# Tuning a nanobody against a plasmid stabilization protein

The target is a plasmid stabilization protein from Phyllobacteriaceae: MLVVTPRAARDLDDIHSYIAHDDPSAANDVMRRLVKALKMIAERPAIGRQGATGARRHEWSVPGLPYLIPYRVEAERVIILRVFHTARLRPLDWS

The starting nanobody, numbered sequentially along the chain: QVQLQESGGGLVQPGGSLRLSCAASGDVFSLYNVGWYRQSPGKQRELVATIYNGGFIIHVYSVKGRFTISRENAKNAWYLQMNSLKPEDTGVYYCHAISNSGRPSWGQGTQVTVSS

Here is the predicted structure of the unmutated complex.
């Protein structure tokens, strides 16, 4: 099961609104591709690069877009932590 | 443009259930996603669940397993089934849609109160 954190939900809304302000068609295309990436992570959680030692944290770089999706894998679910634009400074902690 | 109208809110005891409805009118065939947001007193409006065109569903962590979003295409309606309600679920629930052109639409909101 796929769930998102409140921060990741806000990231998705901000991405859509930011792009849609100038180009609604491009915003919808970006969101469609992000949703496709989320579906891939939900179906195959092992596809993302594993993060720091001792944590069950993974990262998926969205092909063809400047976005990184850090997530956590738990027994019954995948938790999306962020949808992060790769041109920004990467935080030490995705929470 | 799409107009959204919520219904089904009310007062319920902890552990109870409610079903919210969102009826859409206007250019309903151009919708990309439809979802539910809520705003608790003193807090920002937050996503609860959304369903994308094609049926992909996202829930926020705090409602996982308790709330279910669904769509009835014949009626241009979306539903939020809320089970095992807790006092922290209290707030105004808004239907929200984004069109294929990126234009957002908001309903007026329906109050949900969970209190012992």
């Amino acid at each position: 099961m796929l769930v998102v954190t409140p921060r990741a939900a806000r990231d998705l809304d901000d991405i859509h609104s930011y792009i849609a302000h100038d180009d609604p068609s491009a915003a919808n295309d970006v969101m469609r591709r992000l949703v496709k990436a989320l579906k891939m992570i939900a179906e195959r959680p092992a596809i993302g690069r594993q993060g720091a030692t001792g944590a069950r944290r993974h990262e998926w770089s969205v092909p063809g877009l400047p976005y990184l999706i850090p997530y956590r894998v738990e027994a019954e679910r995948v938790i999306i932590l962020r949808v992060f634009h790769t041109a920004r400074l990467r935080p030490l902690d995705w929470s | 443009q799409v107009q959204l109208q919520e219904s089904g809110g009310g007062l319920v005891q902890p552990g109870g259930s409610l079903r919210l409805s969102c009826a859409a009118s206007g250019d309903v065939f151009s919708l990309y996603n439809v979802g539910w947001y809520r705003q608790s007193p003193g807090k920002q409006r937050e996503l609860v669940a959304t369903i994308y065109n094609g049926g992909f569903i996202i829930h926020v962590y705090s409602v996982k397993g308790r709330f279910t979003i669904s769509r009835e295409n014949a009626k241009n309606a979306w539903y939020l089934q809320m089970n095992s309600l807790k006092p922290e679920d209290t707030g105004v629930y808004y239907c929200h849609a984004i069109s294929n052109s990126g234009r957002p639409s908001w309903g007026q909101g329906t109050q949900v109160t969970v209190s012992s």

All structures and outcomes here are computed rather than measured, with each substitution's effect judged from how a structure prediction rates the interface.

## CDR2 and the surface around target V35

Step 1 combines F56Q in CDR2 with R103Y in CDR3, and predicted binding is much weaker. In the starting design, F56 lies against target L2, V35, L38 and K39, while R103 has no consistent partner. The variant cannot be placed reliably on the target. A neutral amide may suit that largely nonpolar patch poorly, but the two substitutions are not separated here.

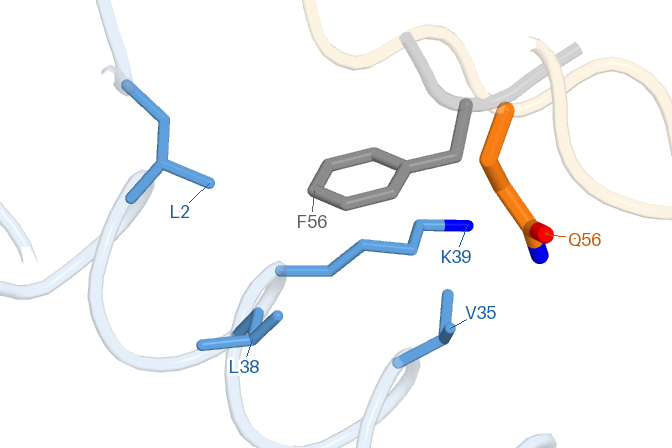
F56Q overlaid on the earlier pose, with the old side chain gray, the new one orange and target L2, V35, L38 and K39 blue. In every panel, a dashed line is a polar contact in that particular model; the text goes by what most predictions agree on, which may be fewer bonds.

Step 2 tries Y52V alone, and predicted affinity falls sharply. The nanobody's Y52, also in CDR2, rests on V35 in a target helix, and with valine there the binding mode becomes uncertain. Valine is hydrophobic but much shorter, so the likely lesson is that this contact depends on size and shape.

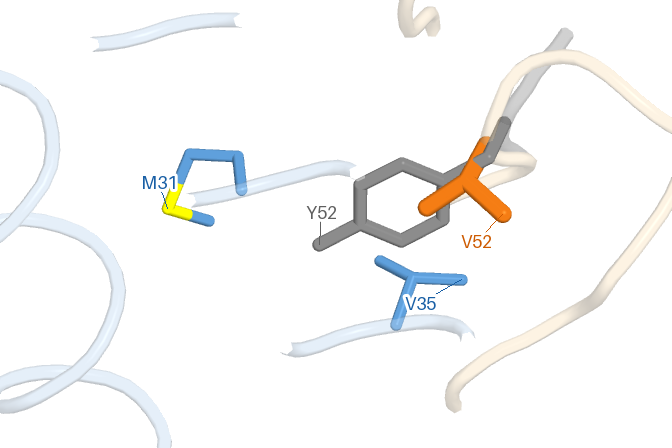
Y52V overlaid on the earlier pose, near target M31 and V35.

With F56V in step 3, predicted affinity is lower. The phenylalanine bridges L2 on a target strand and V35, L38 and K39 on the helix. The variant has no dependable pose to inspect, but a short, branched side chain plausibly cannot span that gap.

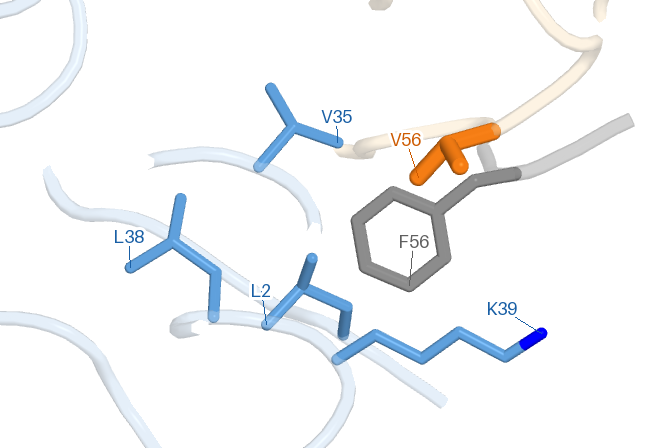
F56V beside target L2, V35, L38 and K39.

Step 4 brings F56L, I58P and S101I together and gives far weaker predicted binding. Originally, I58 in CDR2 leans on target V4, and S101 in CDR3 only grazes target P24 and N28. No clear arrangement emerges for the variant. Proline is a suspect because it could distort the backbone beside H59, which hydrogen bonds to target V4, though either other substitution could contribute.

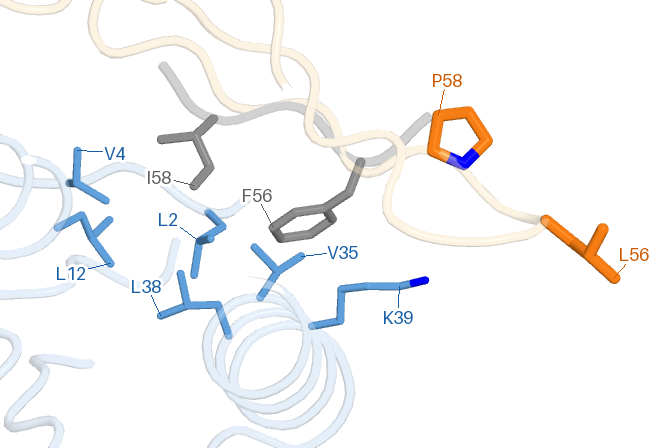
F56L and I58P overlaid on the earlier pose, near target L2, V4, L12, V35, L38 and K39.

For step 5, F56H and S101V, predicted affinity is much lower and the docking is again unresolved. Histidine keeps a flat ring but puts polar nitrogens against the target's L2 and V35, while valine adds branching to CDR3. Either could be responsible.

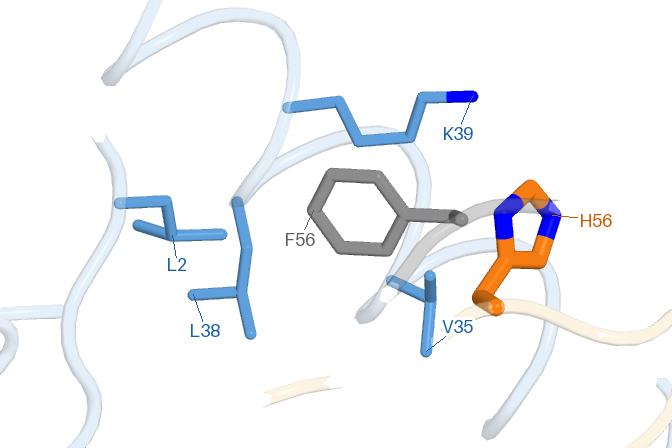
F56H with target L2, V35, L38 and K39.

## CDR3, CDR1 and the target surface from P24 to R32

Step 6 pairs N100H with G102D in CDR3, and predicted binding weakens greatly. The backbone of N100 hydrogen bonds to target N28, and G102 sits just within reach of target H16, A20, P24 and N28. The variant has no trustworthy pose. Aspartate may crowd the space that glycine leaves open, although histidine could also disturb the loop.

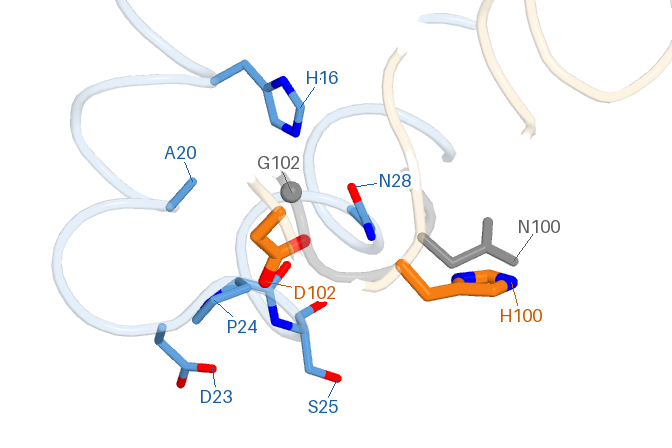
G102D and N100H overlaid on the earlier pose, near target H16, A20, P24, S25 and N28.

Y32G, I58A and S101A make up step 7, which lowers predicted affinity by a wide margin. Y32, in CDR1, lies along target R32 and hydrogen bonds to its backbone. Glycine removes that side chain entirely, and alanine trims the one touching target V4. Lost packing is a reasonable guess, though the new complex is too uncertain to show it.

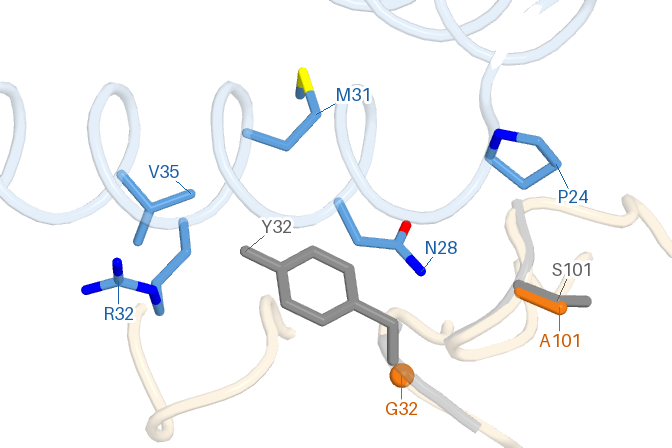
Y32G and S101A overlaid on the earlier pose, near target P24, N28, M31, R32 and V35.

In step 8, Y32H, Y52W and S101L leave predicted binding far weaker. The rings facing target R32 and V35 both stay aromatic, but one becomes smaller and more polar and the other bulkier. The prediction settles on no position for the nanobody. Aromaticity alone seems insufficient, unless the leucine is at fault.

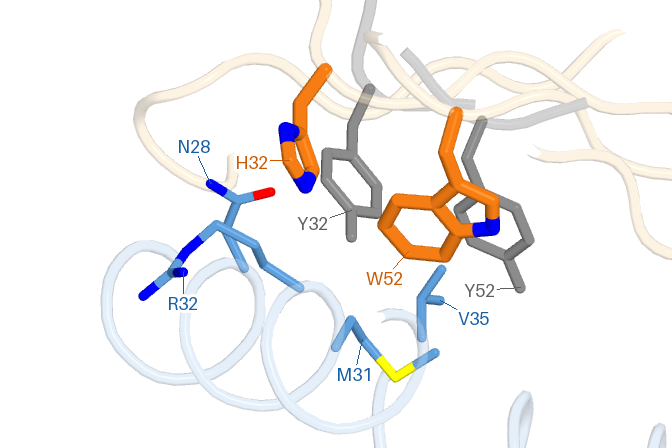
Y32H and Y52W beside target N28, M31, R32 and V35.

## The target's first strand and P24

Step 9 introduces N53D and I57E in CDR2, and predicted affinity is higher. Neither original residue has a steady contact, and neither does D53 in this model. E57 now makes a backbone hydrogen bond with target L2, while Y32 loses its bond to the backbone of target R32.

The new bond appears to extend the strand-like pairing that H59 and Y61 make with target V4. Added negative charge may also suit a target surface that carries R32 and K39, although neither substitution is tested alone. Both go into the working design.

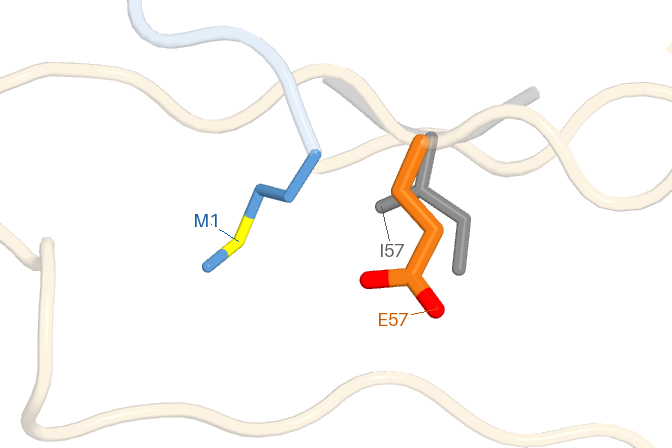
I57E next to target M1.

Step 10 makes R103Y by itself, and predicted binding is much stronger. Where the arginine had no lasting contact, the tyrosine settles against target P24. Aromatic faces pack well on proline rings, which probably gives CDR3 an extra anchor. Y103 joins the working design. The result also points to F56Q as the problem in step 1, though the background has changed since then.

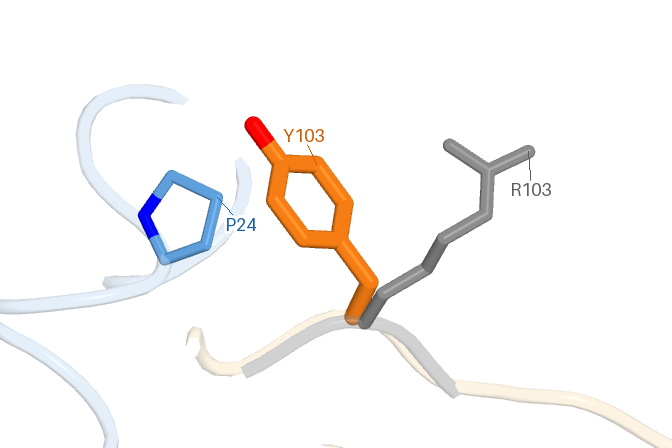
R103Y beside target P24.

Step 11 tests F56Y with G102Y, and predicted affinity drops steeply. Position 56 gains only a hydroxyl near the target's L2 and V35, whereas position 102 gains a whole ring close to target P24. Crowding at 102 seems the likelier cause, but there is no reliable pose to confirm it.

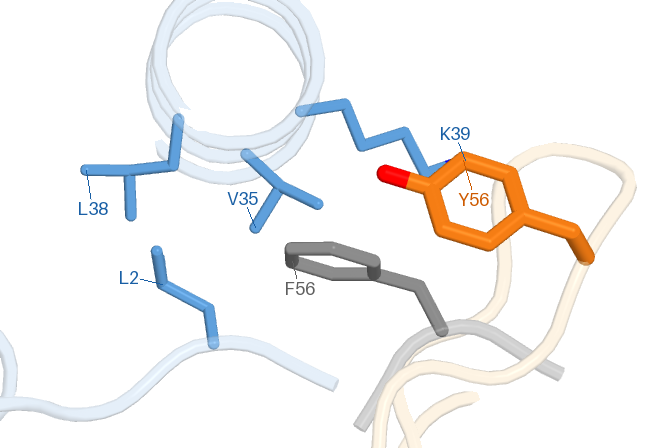
F56Y overlaid on the earlier pose, near target L2, V35, L38 and K39.

After I98L and Y103V in step 12, predicted binding is substantially weaker. In CDR3, L98 still touches target H16, as isoleucine did, but V103 no longer holds target P24. E57 also loses a contact it has with target M1 in the working design. The missing ring at 103 is the most direct explanation, though the leucine is not cleared.

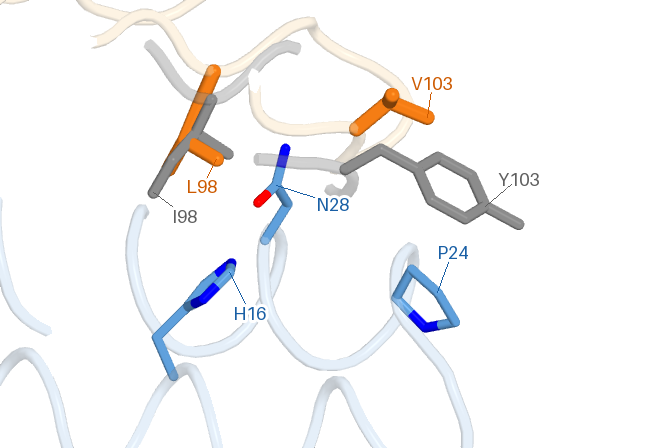
I98L and Y103V with target H16, P24 and N28.

Step 13 applies Y32H, S101R and Y103H, for a far lower predicted affinity. In the working design, S101 makes a backbone hydrogen bond with target S25, and the two tyrosines cover target R32 and P24. Histidines offer less nonpolar surface, and arginine adds bulk and charge to the loop. With the variant's placement in doubt, these effects cannot be untangled.

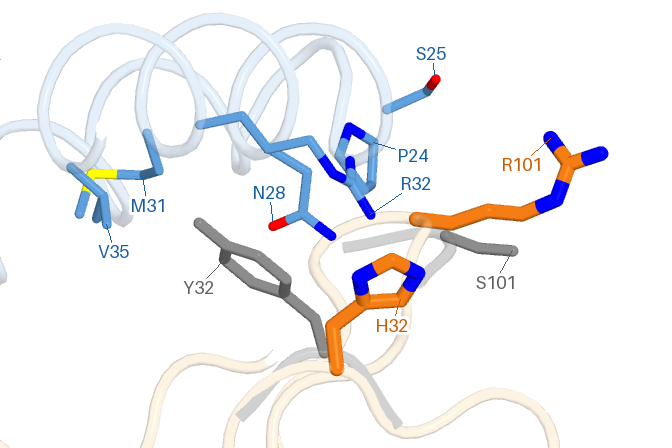
Y32H and S101R overlaid on the earlier pose, near target P24, S25, N28, M31, R32 and V35.

Y52N and Y103L follow in step 14, and predicted binding is a great deal weaker. L103 still meets target P24, but N52 only brushes target V35. Other contacts disappear too: F56 with target L38, I98 with target H16, and the S101 bond to target S25. As in step 2, shrinking position 52 may unsettle the wider interface, though leucine could also be a poor stand-in for Y103.

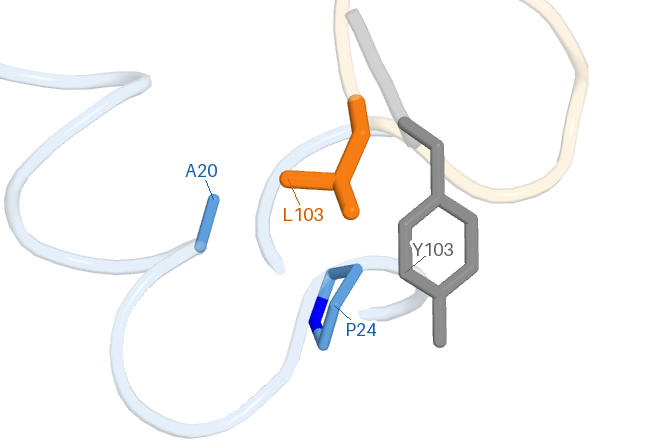
Y103L near target A20 and P24.

Step 15 is the single substitution G102L, and predicted affinity is much lower. The glycine made only glancing contacts. Leucine packs against target P24, but Y103 loses that same partner, S101 loses its bond to target S25, and E57 parts from target M1. A side chain here apparently displaces more useful contacts, which also fits the results with aspartate and tyrosine.

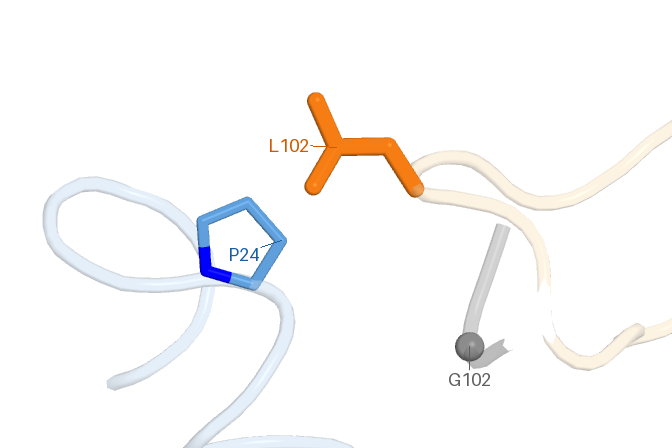
G102L beside target P24, with the earlier nanobody overlaid on the new pose.

## CDR1 and CDR2 along the target helix from N28 to K39

Step 16 combines Y32F, G54S and F56E, and predicted binding is stronger. Y32 touched only target R32, whereas F32 lies across target N28, M31 and R32. Its hydroxyl bond was already gone, and dropping that group may let the ring sit closer. S54, like the glycine, has no stable partner.

E56 keeps contact with target L2, V35 and K39 but gives up L38, and E57 loses target M1. Glutamate's methylenes can still pack, and its charge may complement K39, though no salt bridge is seen. Position 56 therefore need not be aromatic in this setting. All three substitutions enter the working design, with their individual shares unknown.

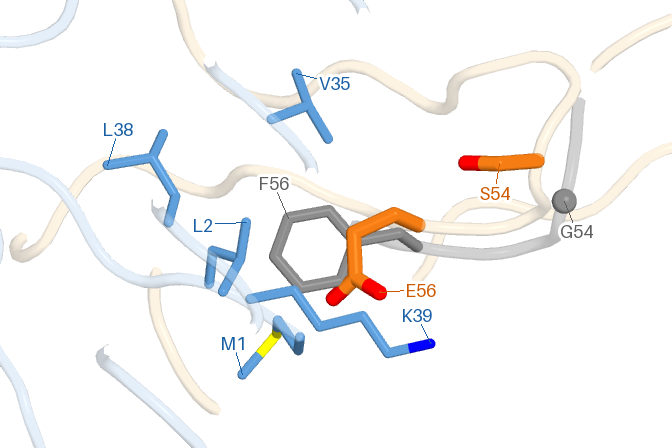
F56E and G54S near target M1, L2, V35, L38 and K39.

With F32I and E57I in step 17, predicted affinity falls a long way. I32 retains target N28 and R32 but misses M31, and the S101 bond to target S25 is lost. I57 keeps the backbone bond to target L2, so that bond does not require glutamate. Branching at 32 or the loss of charge at 57 could be the cost.

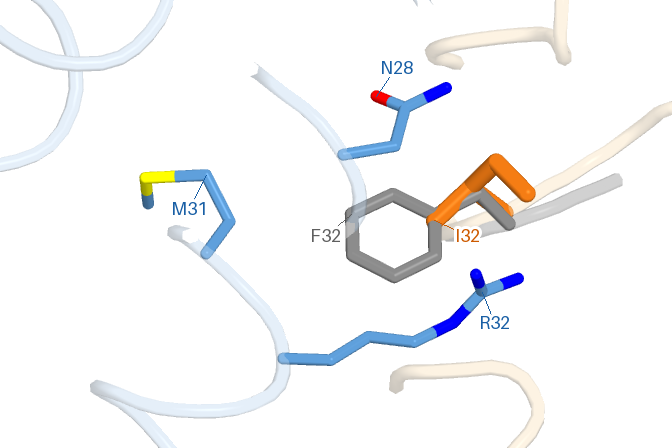
F32I against target N28, M31 and R32.

Step 18 tries F32M, and predicted affinity is essentially unchanged. M32 touches target N28 and R32 but not M31. The S101 bond to target S25 goes, while E57 regains target M1. Since step 17 shows the same two losses, they alone do not explain its large drop. Flexible methionine may follow the helix better than isoleucine can. The working design keeps F32.

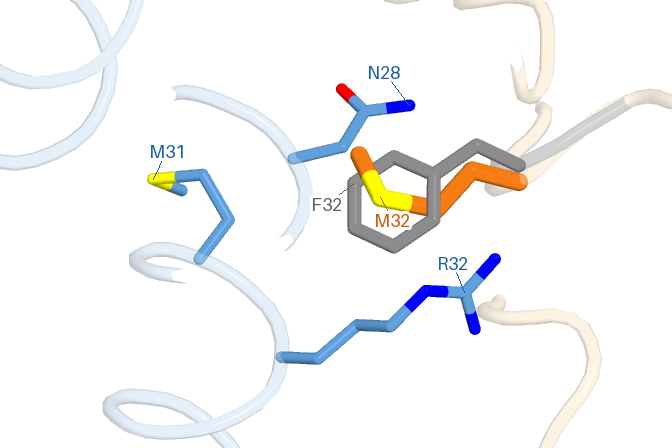
F32M against target N28, M31 and R32.

Step 19 groups Y52R, S99T and N100Y, and predicted binding is far weaker. Y52 covers target M31 and V35 in the working design, and the backbones of S99 and N100 hydrogen bond to target N28. The variant finds no convincing pose. Arginine would bring positive charge to a nonpolar spot near target R32, and the CDR3 substitutions could reshape that loop.

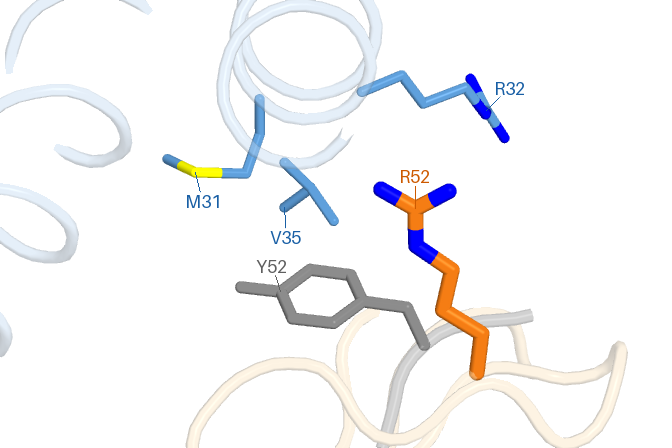
Y52R overlaid on the earlier pose, near target M31, R32 and V35.

## What this target wants from a binder

The best design is the one from step 16, carrying Y32F, N53D, G54S, F56E, I57E and R103Y, with a confidently modelled interface and much higher predicted affinity than the start: QVQLQESGGGLVQPGGSLRLSCAASGDVFSLFNVGWYRQSPGKQRELVATIYDSGEEIHVYSVKGRFTISRENAKNAWYLQMNSLKPEDTGVYYCHAISNSGYPSWGQGTQVTVSS

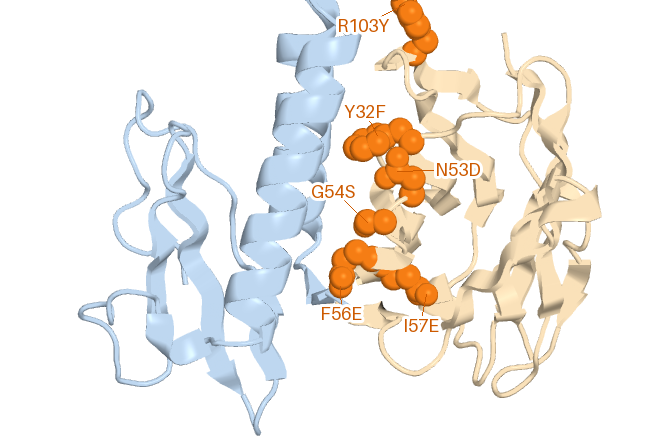
The final complex, with the target pale blue, the nanobody pale orange and side chains that differ from the start as orange spheres.

The predictions favor nonpolar packing at three nanobody positions: Y103 on target P24, Y52 on target M31 and V35, and phenylalanine or methionine at 32 along target N28 and R32. They also favor an acidic CDR2, although its charges were only added in combinations. In the final model, D53 forms a salt bridge with target R32, and E56 reaches target L2, V35 and K39.

Backbone hydrogen bonds support both loops. E57, H59 and Y61 pair with the target strand at L2 and V4, while S99, N100 and S101 bond to target N28 and S25. Among the framework contacts, Y37 and Q44 hydrogen bond to target D13 and R10, and L47 touches target A9, but none of these was varied.

The clearest things to avoid, according to the predictions, are bulk in place of G102 and short, branched valine at 52 or 56. Evidence from combined substitutions also argues for keeping the ring at 103, keeping proline out of the paired strand, and leaving the CDR3 stretch from 99 to 101 as it is.